Q: The target is a DUF493 domain-containing protein from Bacteroidota: MFMQSPQSPFGNNEKLKFPLSYDLKIIVISGNNHDDNKAMCEQIFVKLNVRFSNWRQKESKKGKYTSYTVHVRIIDEMMMKQLYAELNSIPGIKMAI

The starting design is an 81-residue minibinder: DEEEFDFDDEEFVKKWEKFKKALKKGQLKEIERIRREFKRILKKALKSKKMTLKQFKLYLKIANFPLDNYIEQFYESLKNQ

The two are predicted to dock like this:
Amino acid sequence: MFMQSPQSPFGNNEKLKFPLSYDLKIIVISGNNHDDNKAMCEQIFVKLNVRFSNWRQKESKKGKYTSYTVHVRIIDEMMMKQLYAELNSIPGIKMAI
Amino acid sequence: DEEEFDFDDEEFVKKWEKFKKALKKGQLKEIERIRREFKRILKKALKSKKMTLKQFKLYLKIANFPLDNYIEQFYESLKNQ
């Protein structure tokens, strides 16, 4: 069991303040339709009541991955935890950050 | 192909896969090394004046959040075995 989160190497324990808006990056294996990939993520956003806008994407240098960027608004820490947990559980999504 | 500007999506995925592998093996020093690599990316953006100090502190915490959350979820899953 992990008793506590590791602290920042800068010695700063400051917690995030909500609501929080930022550009979320979602990296997936290339090959699937962009609209299908976005729909999978949007099902999670809608389920968790995460506002989102301004999708864009690019291919990695060798085309192996597609990086999606979407602006999100997160209203509390629980929503943020659930968002990353659900995104990371989708097969084909390699990373969300 | 080794340019510092070209920390691209493949490098992020590689660091993330190493993080998950190190966590599964209980390699705490390696986990902390990988955290420092992610933070180094943000420090470069700060030094390039692409973000303010306030923004840096925010994105530092945001970048740590998926790592911390994954660790929490991993250990929680072990309790159910």

Where do they meet?

A: The structures here are all modeled, so every effect on binding is a prediction rather than a measurement. The binder's first helix lies across target strand residues I27, Y65, K94 and M95, beside the loop from S60 to K64. Its third helix meets the target's helical M80, K81 and Y84, along with F10, L16, L20 and Y22.

Q: Binder N69, in the third helix, rests against target K81 and hydrogen-bonds to its backbone. What's N69F likely to do to binding?

A: Likely diminish it. Phenylalanine touches target K81 and A85 but gives up the hydrogen bond, and new contacts elsewhere, including binder Y70 with target N88, don't compensate. The rigid ring may be too bulky here. The starting design remains the running best.

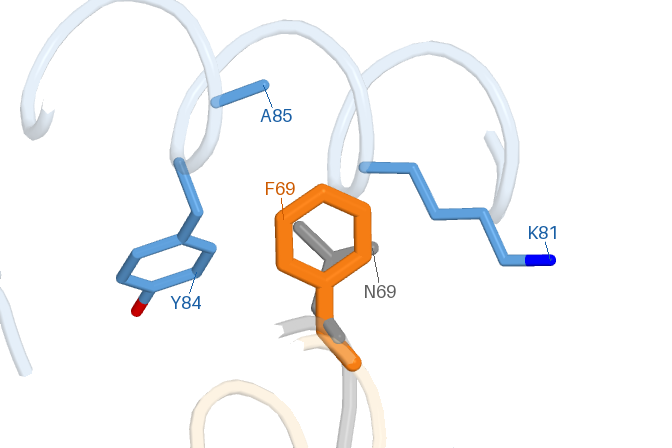
N69F beside target K81, Y84 and A85, with the old side chain gray, the new one orange and target residues blue. These views use one predicted model apiece and draw its polar contacts as dashes; the text counts only contacts that most of the models share.

Q: Binder F65, a turn earlier, nestles among target L16, E77, M80, K81 and Y84. Judge the F65L design: does binding drop?

A: Yes, predicted binding drops sharply, and the binder has no reliable placement on the target. Leucine is hydrophobic too, but probably cannot fill the space that the aromatic ring occupies.

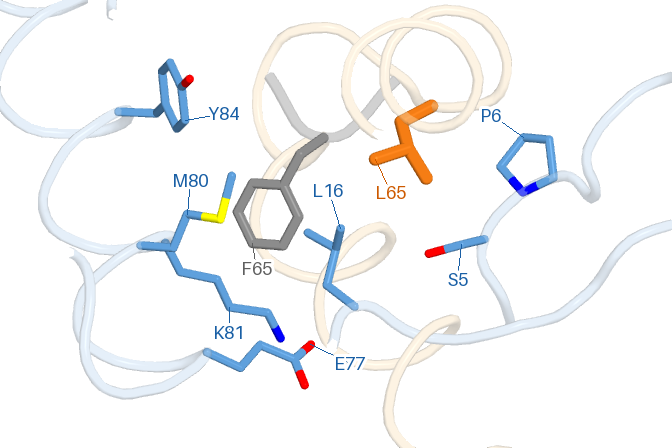
F65L laid onto the earlier design's pose, near target L16, E77, M80, K81 and Y84.

Q: Binder K61, also in the third helix, leans on target L16. Explain how K61L changes binding.

A: It boosts predicted binding. Leucine keeps the contact with target L16 and adds E14. A nonpolar side chain plausibly suits that leucine neighbor better than a charged one does. This design becomes the running best.

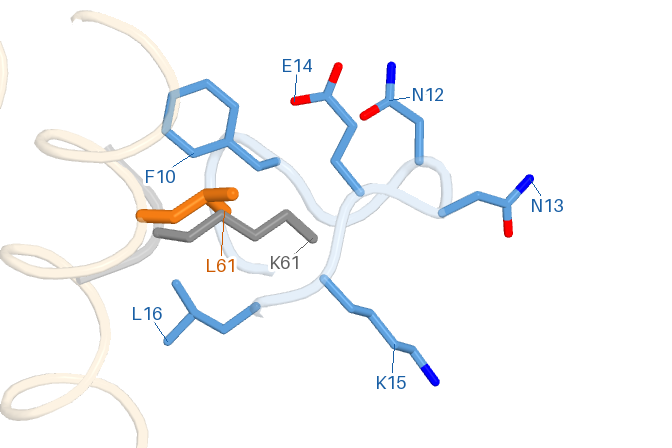
K61L with target F10, E14, K15 and L16.

Q: In the first helix, binder E10 hydrogen-bonds to target S60 and touches K62 and Y65. What's E10Q likely to do?

A: Likely weaken binding, so E10 stays. Glutamine holds no lasting contact with the target, and binder F65 loses target L16. Since the two side chains are nearly the same size, the negative charge seems to matter beside this lysine-rich target loop.

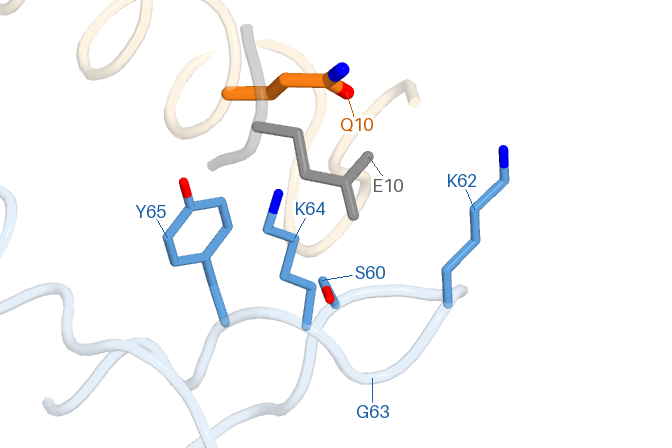
E10Q beside target S60, K62, K64 and Y65.

Q: Binder K79, near the end of the third helix, has no persistent target contact. Judge K79Y: does binding drop?

A: No, it is predicted to hold about steady. Tyrosine finds no partner either. The pose shifts, gaining contacts such as a salt bridge from binder E4 to target K25, while binder D9 and V13 lose target I27. These may cancel out, and the change isn't kept.

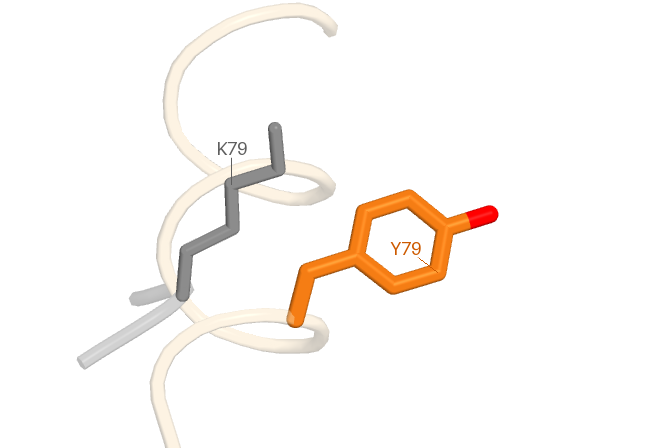
K79Y with the old binder laid onto the new pose and no target residue near enough to draw.

Q: Binder E4, in the N-terminal loop, also lacks a steady partner. How does E4P change binding?

A: It improves binding in the model. Proline settles against target D23, K25 and T69 as the pose shifts. Binder E3 gains a salt bridge to target R56, though it also nears the like-charged D23, and some packing elsewhere is lost. Proline may help by stiffening the loop and removing a negative charge near target D23. It joins K61L in the running best.

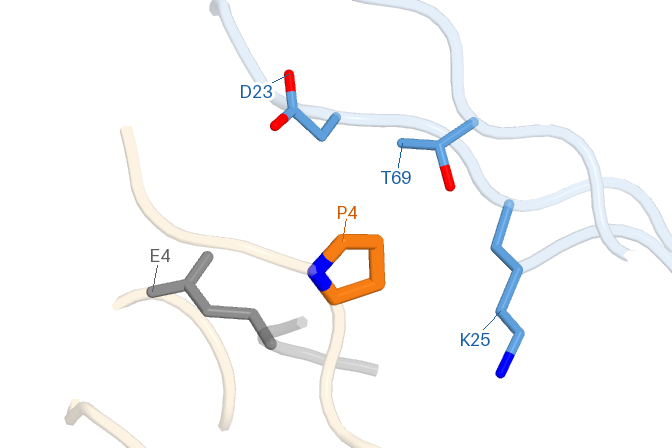
E4P with target D23, K25 and T69, the old binder laid onto the new pose.

Q: Binder E10 still hydrogen-bonds to target S60 and lies against K62 and Y65. What's E10D likely to do?

A: Likely diminish binding. Aspartate forms a salt bridge with target K64 and a hydrogen bond to Y65, but lets go of S60 and K62. Binder W16 also loses its hydrogen bond to the backbone of target K94. Charge alone appears insufficient without glutamate's extra reach.

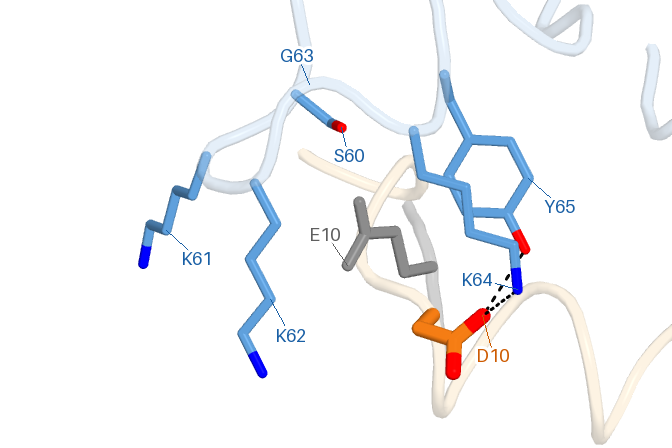
E10D beside target S60, K62, K64 and Y65.

Q: In the running best, binder N69 only grazes target K81. Judge N69L: does binding drop?

A: No, predicted binding climbs. Leucine sits against target K81 and the pose shifts. Binder E3 trades its salt bridge with target R56 for one with K58 and leaves D23, while the backbone of binder E2 hydrogen-bonds to target R56. Leucine may fit lysine's hydrocarbon stem better than phenylalanine does, although that earlier change also had a hydrogen bond to lose. N69L is carried forward.

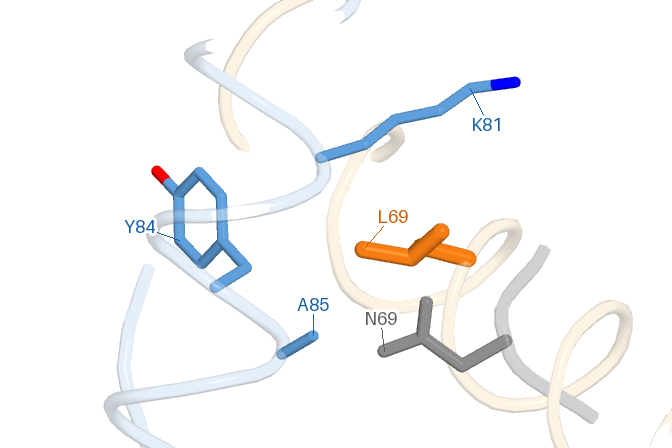
N69L with target K81, Y84 and A85, the old binder laid onto the new pose.

Q: Binder P66, in the third helix, touches target Y84 and I97. Briefly, how does P66V change binding?

A: It leaves predicted binding about as is. Valine keeps only target Y84. Binder F38 and I62 gain target M95 and M80 respectively, perhaps offsetting contacts lost by binder E2 and E3. The running best keeps proline.

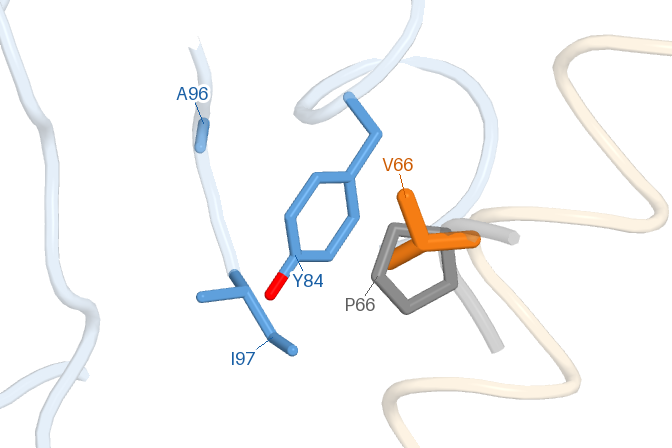
P66V beside target Y84, A96 and I97.

Q: Binder E17, in the first helix, forms a salt bridge with target K94. What's E17S likely to do?

A: Likely diminish binding a great deal. Serine makes no lasting target contact, and binder E3 and F7 lose their holds on target K58 and K25. Short and neutral, serine cannot replace a charge pair that probably helps position the helix.

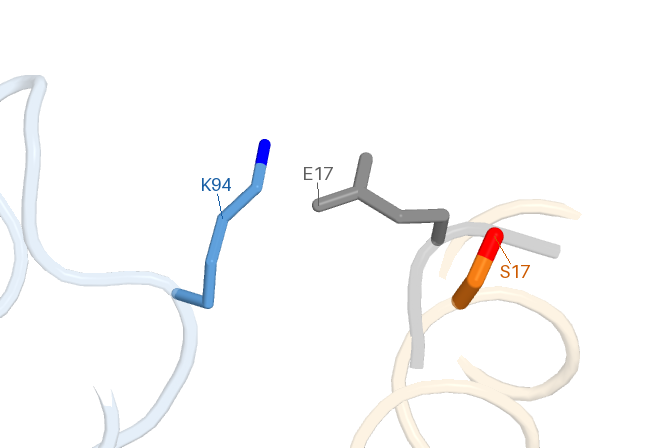
E17S with target K94.

Q: One turn back, binder V13 sits among target I27, Y65 and K94. Judge V13E: does binding drop?

A: Yes, it drops steeply in the prediction. Glutamate still touches target Y65 and even forms a salt bridge with K94, but loses I27. The cost of putting a charge into a partly nonpolar patch probably outweighs the new pairing.

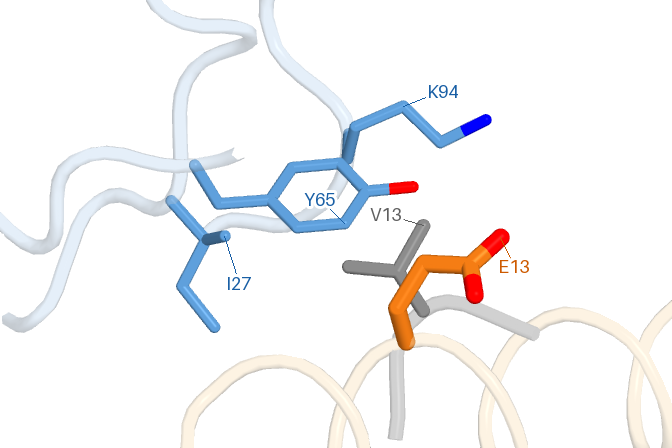
V13E among target I27, Y65 and K94.

Q: Binder E10 now hydrogen-bonds to target S60 and the backbone of K62, G63 and K64, and touches Y65. Explain how E10R changes binding.

A: It erodes predicted binding. Arginine loses those contacts and brings a positive charge close to target K62. A loop offering backbone amides and lysines seems to call for a negatively charged hydrogen-bond acceptor.

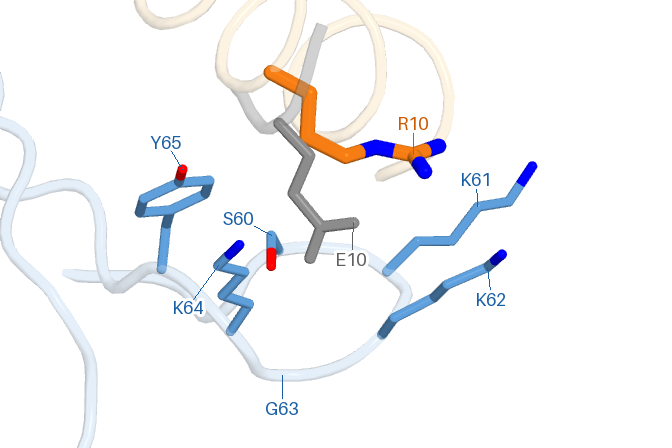
E10R beside target S60, K62, G63, K64 and Y65.

Q: Starting from that same network between binder E10 and the target loop, what's E10H likely to do?

A: Likely weaken binding severely. Histidine retains a hydrogen bond to target S60 and contact with Y65, but none of the backbone bonds. Its mostly neutral ring presumably cannot engage several donors as a carboxylate can. The contacts don't explain why it fares worse than arginine.

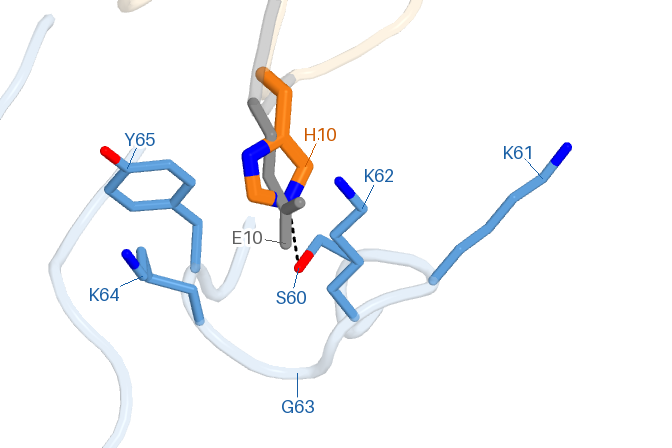
E10H with target S60, K62, G63, K64 and Y65.

Q: Binder F65 lies among target L16, E77, M80, K81 and Y84. Judge F65S: does binding drop?

A: Yes, a large drop is predicted, and no dependable pose emerges. Small, polar serine would leave this hydrophobic surface uncovered. Together with the leucine result, that suggests the ring anchors the third helix.

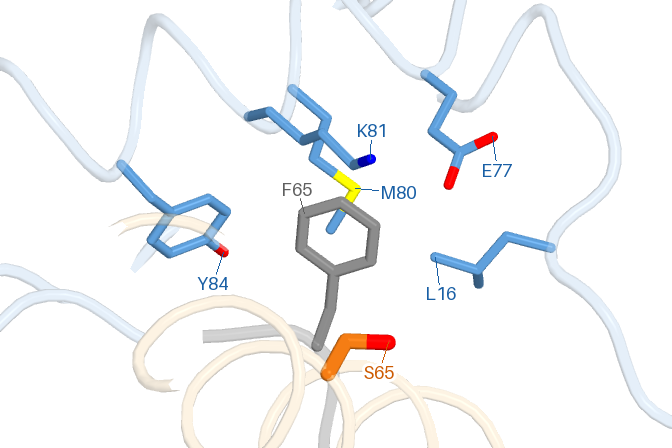
F65S near target L16, E77, M80, K81 and Y84.

Q: Binder L23, in the first helix, makes no regular contact with the target. How does L23V change binding?

A: It boosts computed binding, giving a new running best. Valine has no steady target partner either. Elsewhere, binder F7 gains target I27 and binder L69 gains target Y84, while binder E10 loses its bond to target G63. The effect may be indirect, and the contacts don't reveal its cause.

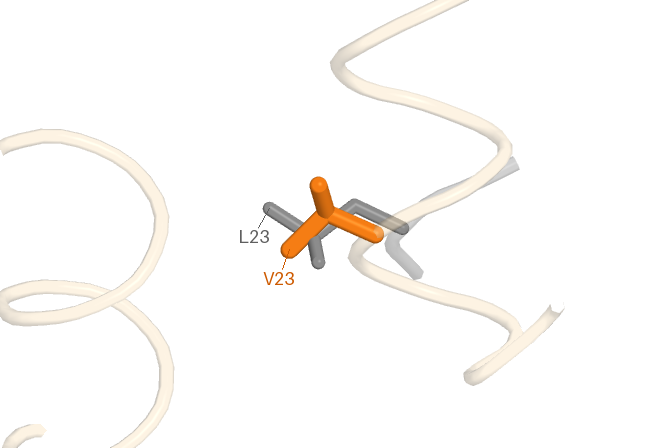
L23V with the old binder laid onto the new pose and no target residue near enough to draw.

Q: Binder R36, in the second helix, doesn't consistently touch the target. What's R36K likely to do to binding?

A: Likely nothing. Lysine preserves the charge and also stays clear of the target, so the interface has little reason to respond. The change isn't kept.

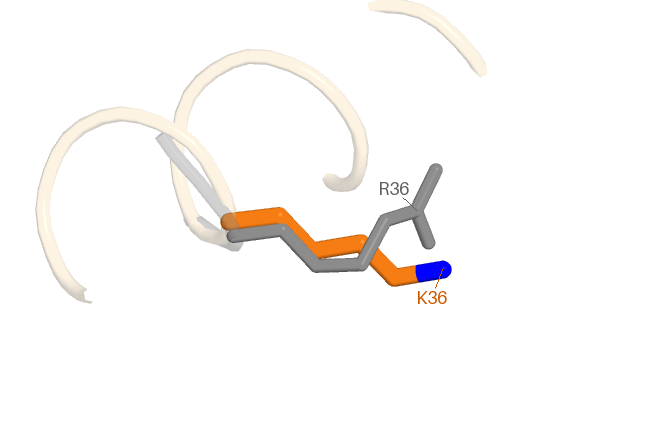
R36K, with no target residue near enough to draw.

Q: In the current running best, binder P66 touches target M95 as well as Y84 and I97. Judge P66V in this setting: does binding drop?

A: Yes, it is predicted to drop. Valine again keeps only target Y84, and binder E2, P4 and F7 lose contacts, despite gains by binder F38 and I62. Proline now has more packing to give up, which may be why a previously neutral change carries a cost.

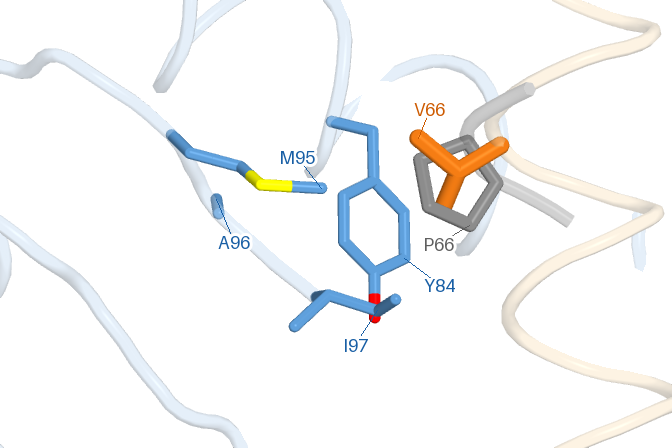
P66V beside target Y84, M95, A96 and I97.

Q: Which design comes out best overall?

A: The one combining E4P, L23V, K61L and N69L. It is predicted to bind far better than the starting design, with a confidently modeled interface.

Its sequence is: DEEPFDFDDEEFVKKWEKFKKAVKKGQLKEIERIRREFKRILKKALKSKKMTLKQFKLYLLIANFPLDLYIEQFYESLKNQ

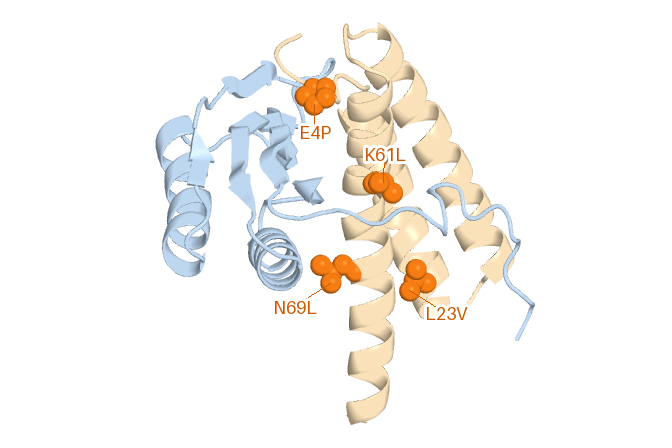
The whole final complex, with the target pale blue, the binder pale orange and side chains that differ from the start as orange spheres.

Q: So what does this target want from a binder?

A: The predictions favor a hydrophobic face on the binder's third helix, centered on a phenylalanine at 65 against target M80, K81 and Y84. Around it, they prefer leucine at binder positions 61 and 69, and proline at 66, which reaches target Y84, M95 and I97.

On the binder's first helix, they favor glutamate at 10 for the target's S60 to K64 loop, nonpolar valine at 13 against target I27, and glutamate at 17 to pair with target K94. Proline at binder position 4 and valine at 23 also help in the models, the latter without a direct contact.

They argue against shrinking binder F65, putting phenylalanine at 69 or an acid at 13, and removing the salt bridge at 17. At binder position 10, even glutamate's close relatives fall short. The changes at binder positions 36 and 79, away from the target, bring no predicted gain.